Nanobody recognition of a helix-turn-helix regulator from Morganella morganii

The surface covered by the nanobody on this helix-turn-helix transcriptional regulator is mostly helical. It joins a stretch near the start of the chain to another near the end, and it mixes leucines and tyrosines with lysines and aspartates. All structures and effects on binding described here are presumably reasonable estimates from a predictive model, and none has been measured.

Target sequence: MSLNQSDRMSLNKSAGALIRDLRKKKKISGEVLAGFVGVTQQQISRYERGETELTLGKLQEIAGFLGLSFWQFTDLLYSYHIKYINKK

Starting nanobody: QVQLQESGGGLVQAGGSLRLSCAASGSTDNIFVMGWYRQAPGKEREFVAGILAFRTTEYADSVKGRFTISRDNDTVYLQMNSLKPEDTAVYYCAAGDLNLGYRIEDMAYWGQGTQVTVSS

This is the structural model for those sequences.
């Protein structure tokens, strides 16, 4: 079963929240993350708010900068998403 | 605040098995990393096994192949098989938020410990 549009947007929000919380835990500014990834600080903010979709490659770049393998990131993303939908 | 409660410790003969449990309660929404540590008399506390979220596990070399960590919601388990006298220690459950490793100084919450004694 594939995700519908609403499910994809909620997953984007979970991924964005995870990125933001990991970044803040490591005390990395949005500007620093943007510089590493090669995007604007505004684009990082949009990623973190779940306002735009992230490609798998971009997720891998961000996860790697934050010290995670892609698979560690997806394990955490699963946990974040479950907690997100359970808070409704 | 998060409270961790271990159970399942006891006395067992070498070669035997025990299963430890650790239940987390309180404000558990921010718990992502859980792990088991142990401390033998006169030694420093050491990492035994850890689990990131629900699937990604790590083990100390001394317990690989004998111990298995697993997690169901906010309860973490440690299945200990083929126990040896050197496994004798107090076993502590620990939890952290977004730690990316299992260093003792990174774990935010600790249980009171449960004694495991393996007789020869």
């Amino acid at each position: 079963m594939s995700l519908n549009q609403s499910d994809r947007m909620s997953l984007n929000k979970s991924a964005g929240a995870l990125i933001r919380d990991l970044r803040k835990k490591k005390k990395i500014s949005g500007e620093v993350l943007a510089g590493f990834v090669g995007v604007t600080q505004q684009q990082i903010s949009r990623y973190e708010r779940g306002e735009t979709e992230l490609t798998l490659g971009k997720l891998q770049e961000i996860a790697g900068f934050l010290g995670l393998s892609f698979w560690q990131f997806t394990d955490l993303l699963y946990s974040y998403h479950i907690k997100y939908i359970n808070k409704k | 605040q998060v409270q961790l409660q271990e159970s399942g410790g006891g006395l067992v003969q070498a070669g035997g098995s025990l299963r430890l449990s650790c239940a987390a309660s309180g404000s558990t929404d921010n718990i992502f990393v859980m792990g088991w540590y142990r401390q033998a008399p006169g030694k420093e506390r050491e990492f035994v096994a850890g689990i990131l979220a629900f699937r990604t596990t790590e083990y100390a070399d001394s317990v690989k192949g004998r111990f298995t960590i697993s997690r169901d919601n906010d309860t973490v388990y440690l299945q200990m098989n083929s126990l040896k006298p050197e496994d004798t220690a107090v076993y502590y459950c620990a939890a952290g938020d977004l730690n990316l490793g299992y260093r003792i100084e990174d774990m935010a919450y600790w249980g009171q410990g449960t004694q495991v004694t393996v007789s020869s």

Residues are numbered sequentially along each chain, without an antibody numbering scheme. At the start, the binder's CDR1 loop lies against the target's Leu76, Ser79, Tyr80, Lys83 and Lys87. CDR2 covers the target from Gln72 to Ser79, and CDR3 reaches its Asp21, Leu22, Lys25, Lys26 and Leu68. Every substitution is in the binder, and each variant is compared with the template, the best design up to that point.

1. When leucine 52 to aspartate is modeled, the complex with the target is destabilized. In the template, this CDR2 leucine rests against the target's Gln72 and Leu76, whereas the variant cannot be placed on the target with confidence. A carboxylate is costly to remove from water, and it is probably ill suited to a site beside a leucine and near the target's acidic Asp75. Leu52 stays.

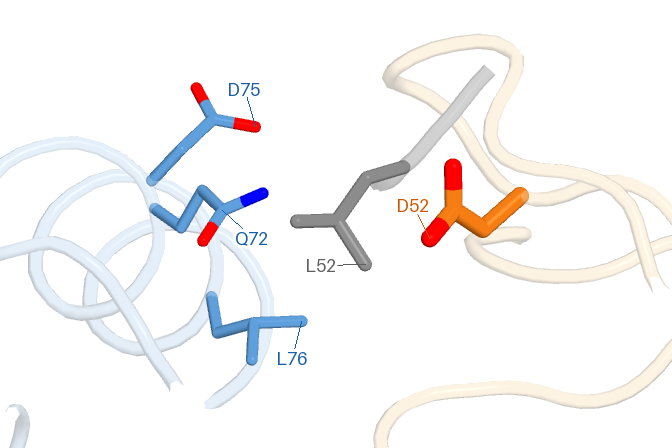
Leucine 52 to aspartate, with the old side chain in gray, the new one in orange and the target's Gln72, Asp75 and Leu76 in blue. These views use one predicted model apiece and draw its polar contacts as dashes; a bond that most other predictions lack is treated as absent in the text.

2. Think of phenylalanine 54 to arginine as a predicted upgrade to binding. The CDR2 phenylalanine lies against the target's Tyr78 and Ser79, and the arginine keeps only the contact with Tyr78. Around it, the binder's Ala53 and Leu98 gain contact with the target's Leu76, and Thr56 with Gln72, while Leu52 leaves Gln72 and Leu76, and Leu100 leaves Lys26. Arginine can lie along an aromatic ring while bringing positive charge near the target's Asp75, which may account for the gain. This variant becomes the template.

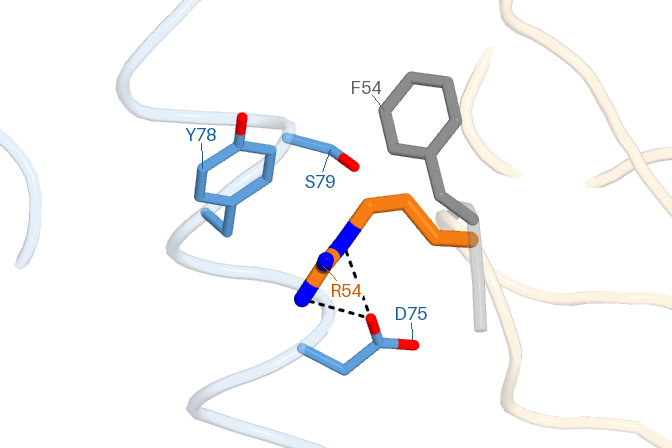
Phenylalanine 54 to arginine, beside the target's Asp75, Tyr78 and Ser79.

3. Alanine 53 to glycine, together with arginine 55 to isoleucine, gives what is predicted to be a better binder. In CDR2, Ala53 sits against the target's Asp75 and Leu76, while glycine only grazes these and Ser79. Ile55 retains the backbone hydrogen bond to Asp75 but replaces the arginine's salt bridge with simple packing, and the binder's Leu52 returns to Leu76. Removing a methyl group may let the loop settle differently, but neither substitution can be credited alone. Both are carried forward.

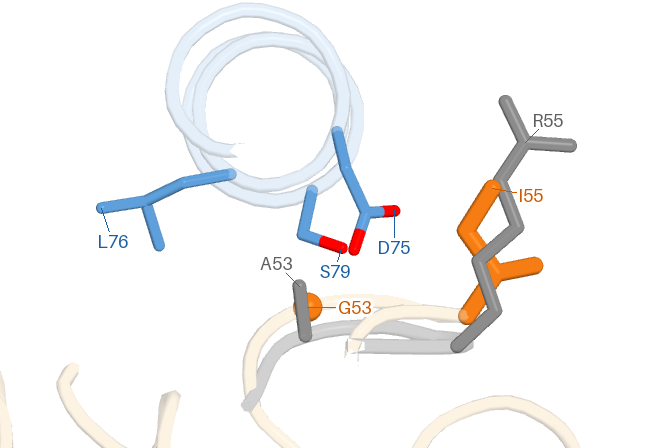
Alanine 53 to glycine and arginine 55 to isoleucine, with the target's Asp75, Leu76 and Ser79.

4. With phenylalanine 32 to leucine, the modeled complex is stabilized. The CDR1 ring spans the target's Leu76, Ser79, Tyr80 and Lys83, and the smaller leucine keeps to Leu76 and Tyr80. The binder gains a salt bridge from Asp29 to Lys87, a hydrogen bond from Asn30 to Tyr80 and a backbone hydrogen bond from Asp97 to Lys25. Its Ile31 and Thr56 lose backbone bonds to Lys83 and Asp75 respectively, and Thr56 eases away from Gln72. Leucine seems to preserve the nonpolar contact while letting the surrounding residues sit more favorably. Leu32 joins the template.

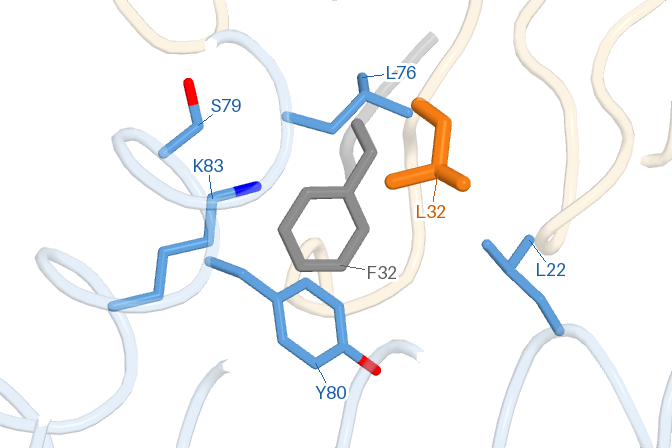
Phenylalanine 32 to leucine, among the target's Leu22, Leu76, Ser79, Tyr80 and Lys83.

5. Asparagine 99 to threonine can be regarded as neutral for predicted binding. This CDR3 asparagine only brushes the target's Lys25, and threonine makes no lasting contact with the target. The binder's Asp97 gains a salt bridge to Lys25, without a net benefit. A side chain so little engaged probably has little to lose in an exchange between small polar residues. The template keeps Asn99.

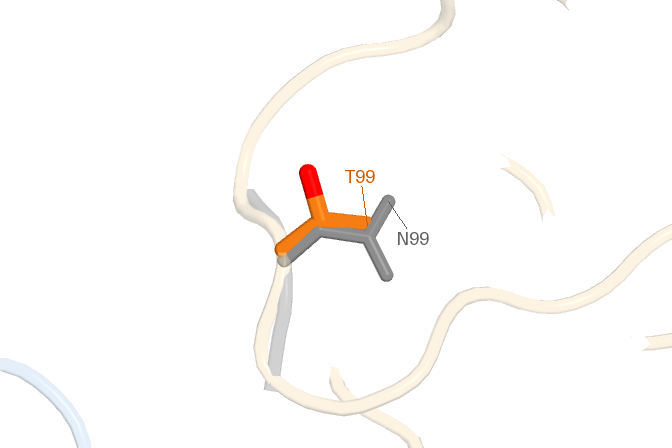
Asparagine 99 to threonine, with no target residue near enough to be drawn.

6. Leucine 98 to alanine is expected to make a much poorer binder. The CDR3 leucine lies against the target's Asp21 and Lys25, whereas alanine scarcely reaches Lys25. The binder's Leu32 also loses Leu76 and Asn30 loses its bond to Tyr80, and new hydrogen bonds from Thr56 to Asp75 do not compensate. Charged residues have methylene groups that offer a packing surface, and a methyl group is presumably too short to cover it. Leu98 is retained.

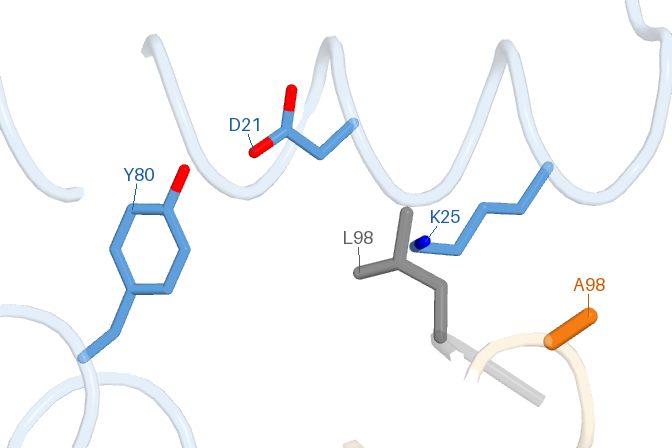
Leucine 98 to alanine, near the target's Asp21, Lys25 and Tyr80.

7. Modeling leucine 52 to isoleucine leaves the complex greatly destabilized. The template's leucine contacts the target's Gln72 and Leu76, but its isomer yields no reliable binding arrangement. Isoleucine is similarly hydrophobic, yet it branches closer to the backbone. Taken with the aspartate variant, this suggests that the site demands a particular shape as well as nonpolar character. The template is unchanged.

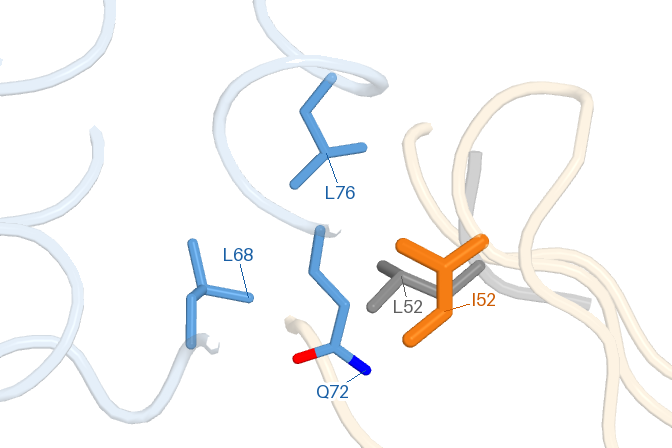
Leucine 52 to isoleucine, facing the target's Leu68, Gln72 and Leu76.

8. Aspartate 29 to glutamate counts as a neutral substitution for predicted binding. Either acid at this CDR1 position forms a salt bridge with the target's Lys87, although the variant loses the hydrogen bond from the binder's Asn30 to Tyr80. A flexible lysine can probably accommodate the extra methylene group, leaving the interaction much as it was. The template keeps Asp29.

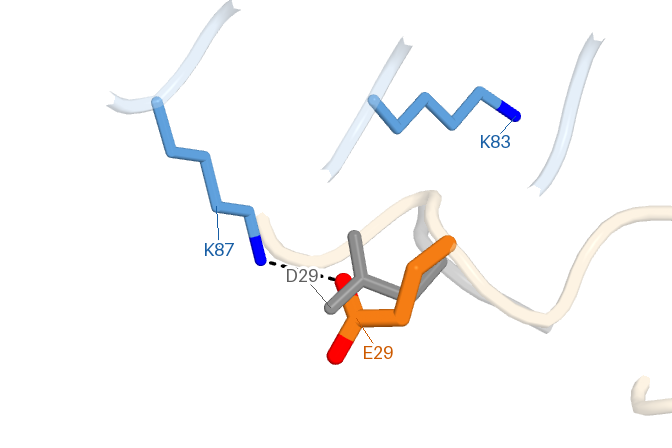
Aspartate 29 to glutamate, with the target's Lys83 and Lys87.

9. Leucine 98 to glutamine is predicted to bind far less well. Glutamine gives up the leucine's packing against the target's Asp21 and Lys25 and makes only glancing contact with the lysine. Elsewhere the binder's Arg54 gains a hydrogen bond to Tyr78 and Thr56 gains bonds to Asp75, while Asn30 loses its bond to Tyr80. Since glutamine is long enough where alanine is not, the position appears to need nonpolar bulk, despite its charged surroundings. Leu98 remains.

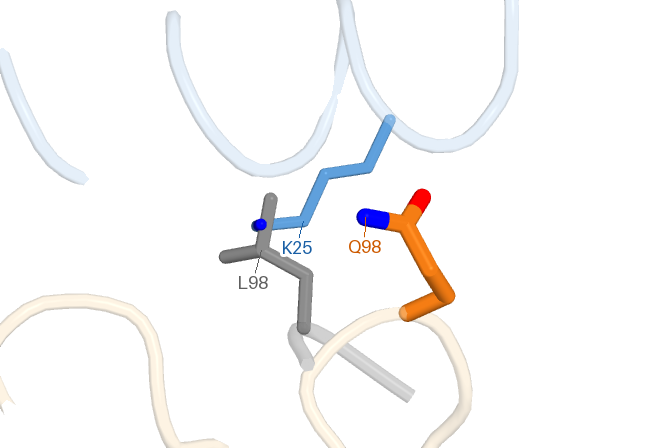
Leucine 98 to glutamine beside the target's Lys25, with the old binder laid onto the new pose.

10. When threonine 56 to serine is modeled, the stability of the complex is essentially unaffected. The CDR2 threonine makes only marginal contact with the target's Gln72, and serine forms a hydrogen bond to it, while the binder's Asn30 loses its bond to Tyr80. A hydrogen bond at the edge of an interface often merely replaces one to water, which may be the case here. Thr56 is kept.

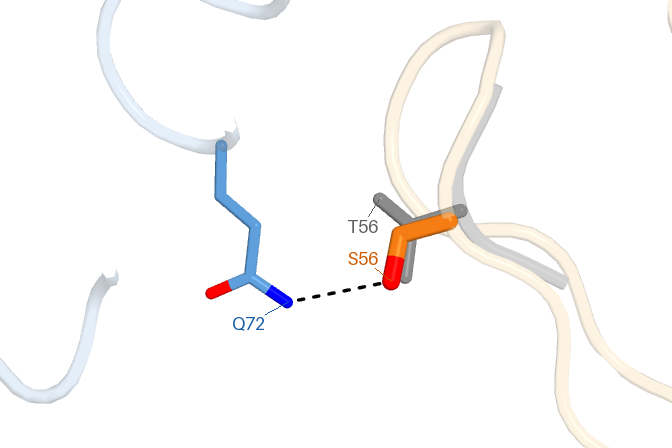
Threonine 56 to serine, next to the target's Gln72.

11. Aspartate 29 to leucine amounts to an upgrade in predicted binding. The salt bridge to the target's Lys87 disappears, as does the bond from the binder's Asn30 to Tyr80, and the leucine instead nestles against the target's Tyr80, Lys83 and Tyr84. Two aromatic rings and the stem of a lysine make a good nonpolar surface. Covering it is probably worth more than the ion pair that either aspartate or glutamate provides. This variant is the new template.

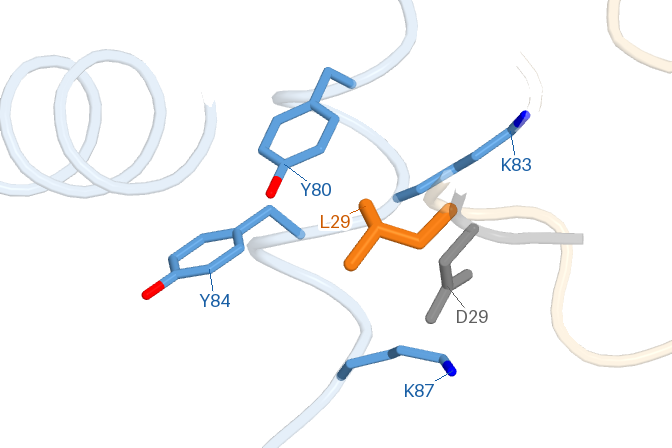
Aspartate 29 to leucine, among the target's Tyr80, Lys83, Tyr84 and Lys87.

12. Isoleucine 31 to phenylalanine, combined with leucine 98 to tyrosine, gives a far weaker binder in the prediction. Position 31 in CDR1 only skims the target's Lys83 with either side chain. The binder shifts on the target, however, and Tyr98 lies against Lys83 and Lys87, away from the leucine's site on Asp21 and Lys25. The binder's Leu29 loses Tyr80 and Lys83, and Thr28 loses its backbone bond to Lys83. In exchange, Asn30 bonds to Lys83 through its backbone and Leu32 meets Ser79 and Tyr80. Tyrosine may be too large for the original site, but the two effects cannot be separated, and neither substitution is kept.

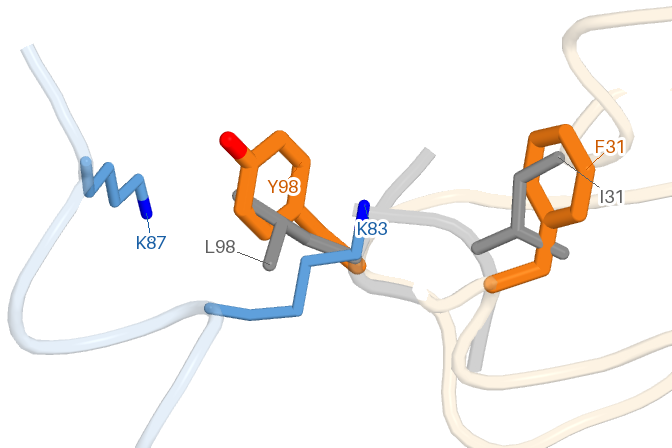
Isoleucine 31 to phenylalanine and leucine 98 to tyrosine, with the target's Lys83 and Lys87 and the old binder laid onto the new pose.

13. Introducing leucine 100 to glutamate severely destabilizes the modeled complex. This CDR3 leucine sits against the target's Leu22 and Leu68, and with glutamate no dependable pose emerges. The likely cause is that a charge replaces a hydrocarbon in a site made of leucines. The target's Lys26 is nearby but apparently cannot offset that cost. Leu100 stays in the template.

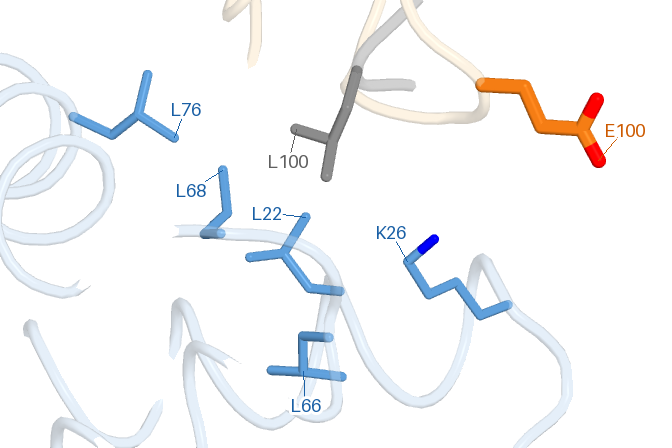
Leucine 100 to glutamate, with the variant laid onto the earlier design's pose near the target's Leu22, Lys26, Leu66, Leu68 and Leu76.

14. Think of threonine 28 to tyrosine as a large downgrade to predicted binding. The CDR1 threonine hydrogen bonds through its backbone to the target's Lys83. Tyrosine lies against that lysine without forming the bond, and the binder's neighboring Leu29 loses contact with Tyr84. The large ring probably displaces the loop enough to disturb both interactions. Thr28 is retained.

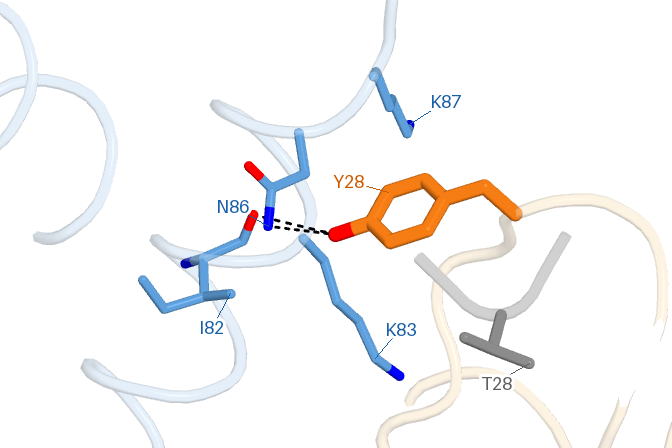
Threonine 28 to tyrosine, with the old binder laid onto the new pose beside the target's Ile82, Lys83, Asn86 and Lys87.

15. Leucine 32 to isoleucine is expected to yield a much worse binder. Both side chains rest on the target's Leu76, so the contacts do not explain the difference. Branching next to the backbone might strain CDR1, but that is conjecture. Leucine, already preferred to phenylalanine here, remains in the template.

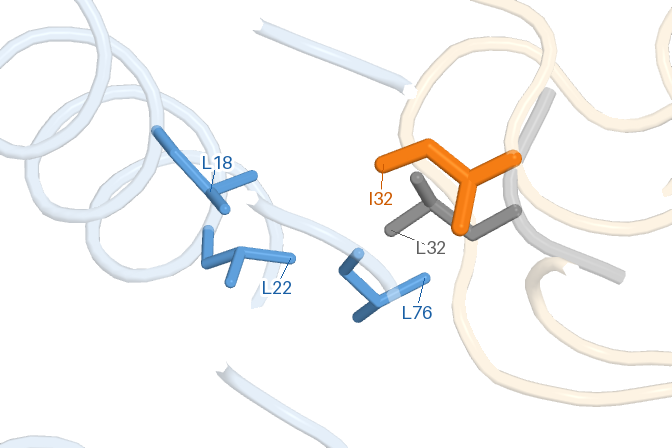
Leucine 32 to isoleucine, near the target's Leu18, Leu22 and Leu76.

16. When leucine 52 to phenylalanine and leucine 98 to proline are modeled together, the complex is strongly destabilized. In the template, Leu52 contacts the target's Leu76, and Leu98 its Asp21 and Lys25. The variant has no trustworthy placement. The ring could crowd CDR2 and the proline could distort CDR3, but this variant cannot apportion the loss. Both leucines are kept.

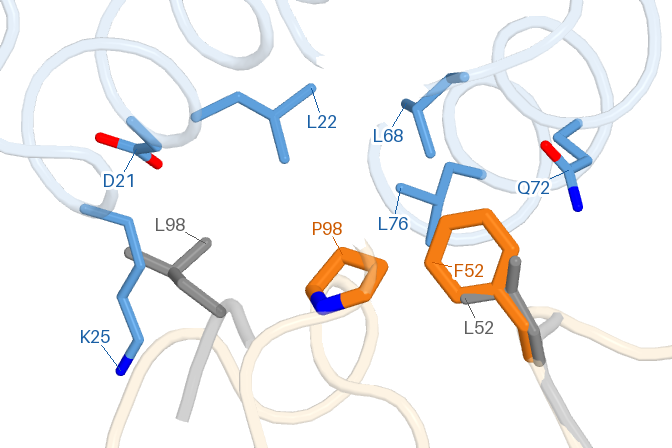
Leucine 52 to phenylalanine and leucine 98 to proline, with the target's Asp21, Leu22, Lys25, Leu68, Gln72 and Leu76.

17. Arginine 54 to aspartate represents a steep fall in predicted binding. In the current template, the arginine lies along the target's Tyr78 and holds Asp75 through both a salt bridge and a backbone hydrogen bond. With aspartate, the binder's position becomes uncertain. The short acid presumably covers little of the ring and repels Asp75, an interpretation that also fits the earlier preference for arginine over uncharged phenylalanine. Arg54 stays.

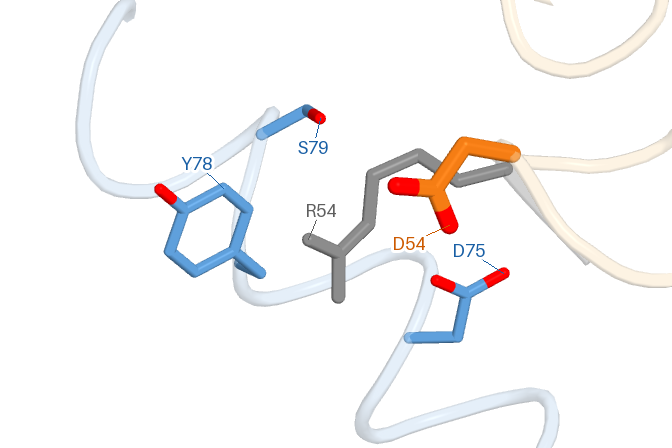
Arginine 54 to aspartate, with the variant laid onto the earlier design's pose at the target's Asp75, Tyr78 and Ser79.

18. Leucine 98 to proline, on its own, is predicted to make a far poorer binder. Where leucine covers the target's Asp21 and Lys25, proline leaves no convincing model of the complex. It has less reach and restricts the backbone, and either property could unseat CDR3. Proline alone is thus enough to produce the kind of loss seen in variant 16, leaving the effect of phenylalanine 52 unknown. The template is unchanged.

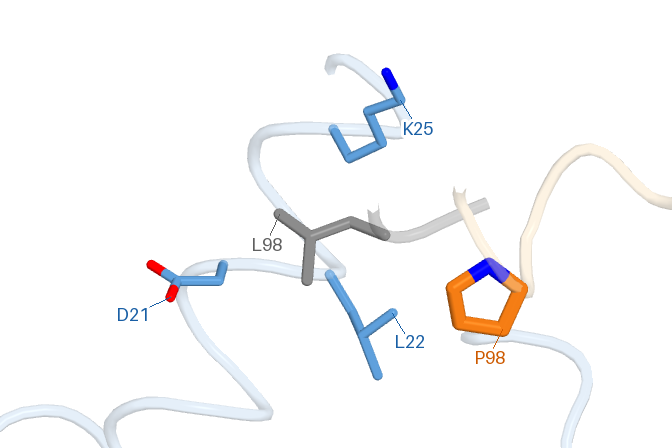
Leucine 98 to proline, with the variant laid onto the earlier design's pose by the target's Asp21, Leu22 and Lys25.

The best design overall is variant 11, which carries aspartate 29 to leucine, phenylalanine 32 to leucine, alanine 53 to glycine, phenylalanine 54 to arginine and arginine 55 to isoleucine. It is predicted to bind far better than the starting nanobody, and its interface is modeled with confidence.

Final nanobody: QVQLQESGGGLVQAGGSLRLSCAASGSTLNILVMGWYRQAPGKEREFVAGILGRITTEYADSVKGRFTISRDNDTVYLQMNSLKPEDTAVYYCAAGDLNLGYRIEDMAYWGQGTQVTVSS

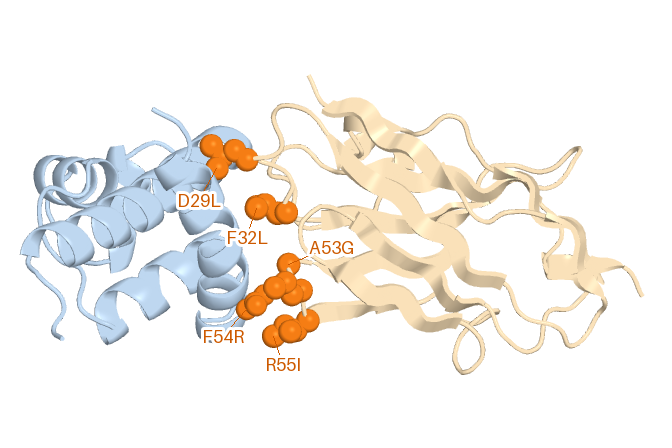
The whole final complex, with the target in pale blue, the binder in pale orange and the side chains that differ from the start as orange spheres.

On this target, the predictions favor an interface built on leucines from all three binder loops. Leu29 covers the target's Tyr80, Lys83 and Tyr84, Leu32 and Leu52 share its Leu76, Leu98 lies on Asp21 and Lys25, and Leu100 meets Leu22 and Leu68. They also favor a long, positive side chain at binder position 54, which serves both Asp75 and Tyr78 of the target, with Gly53 and Ile55 as a pair on either side.

Backbone hydrogen bonds from the binder's Thr28 to Lys83 and from Asp97 to Lys25 complete the loop contacts. The framework's Asp74 also pairs with the target's Lys83, although the binder's Arg71 places a like charge close by. Binder positions 56 and 99 tolerate the small polar exchanges tried, with no predicted gain.

The predictions argue against acids at binder positions 52, 54 and 100, isoleucine in place of leucine at 32 or 52, a bulky ring at 28, and alanine, glutamine or proline at 98. Even beside the target's charged residues, they often favor a well-fitted nonpolar side chain over a polar one.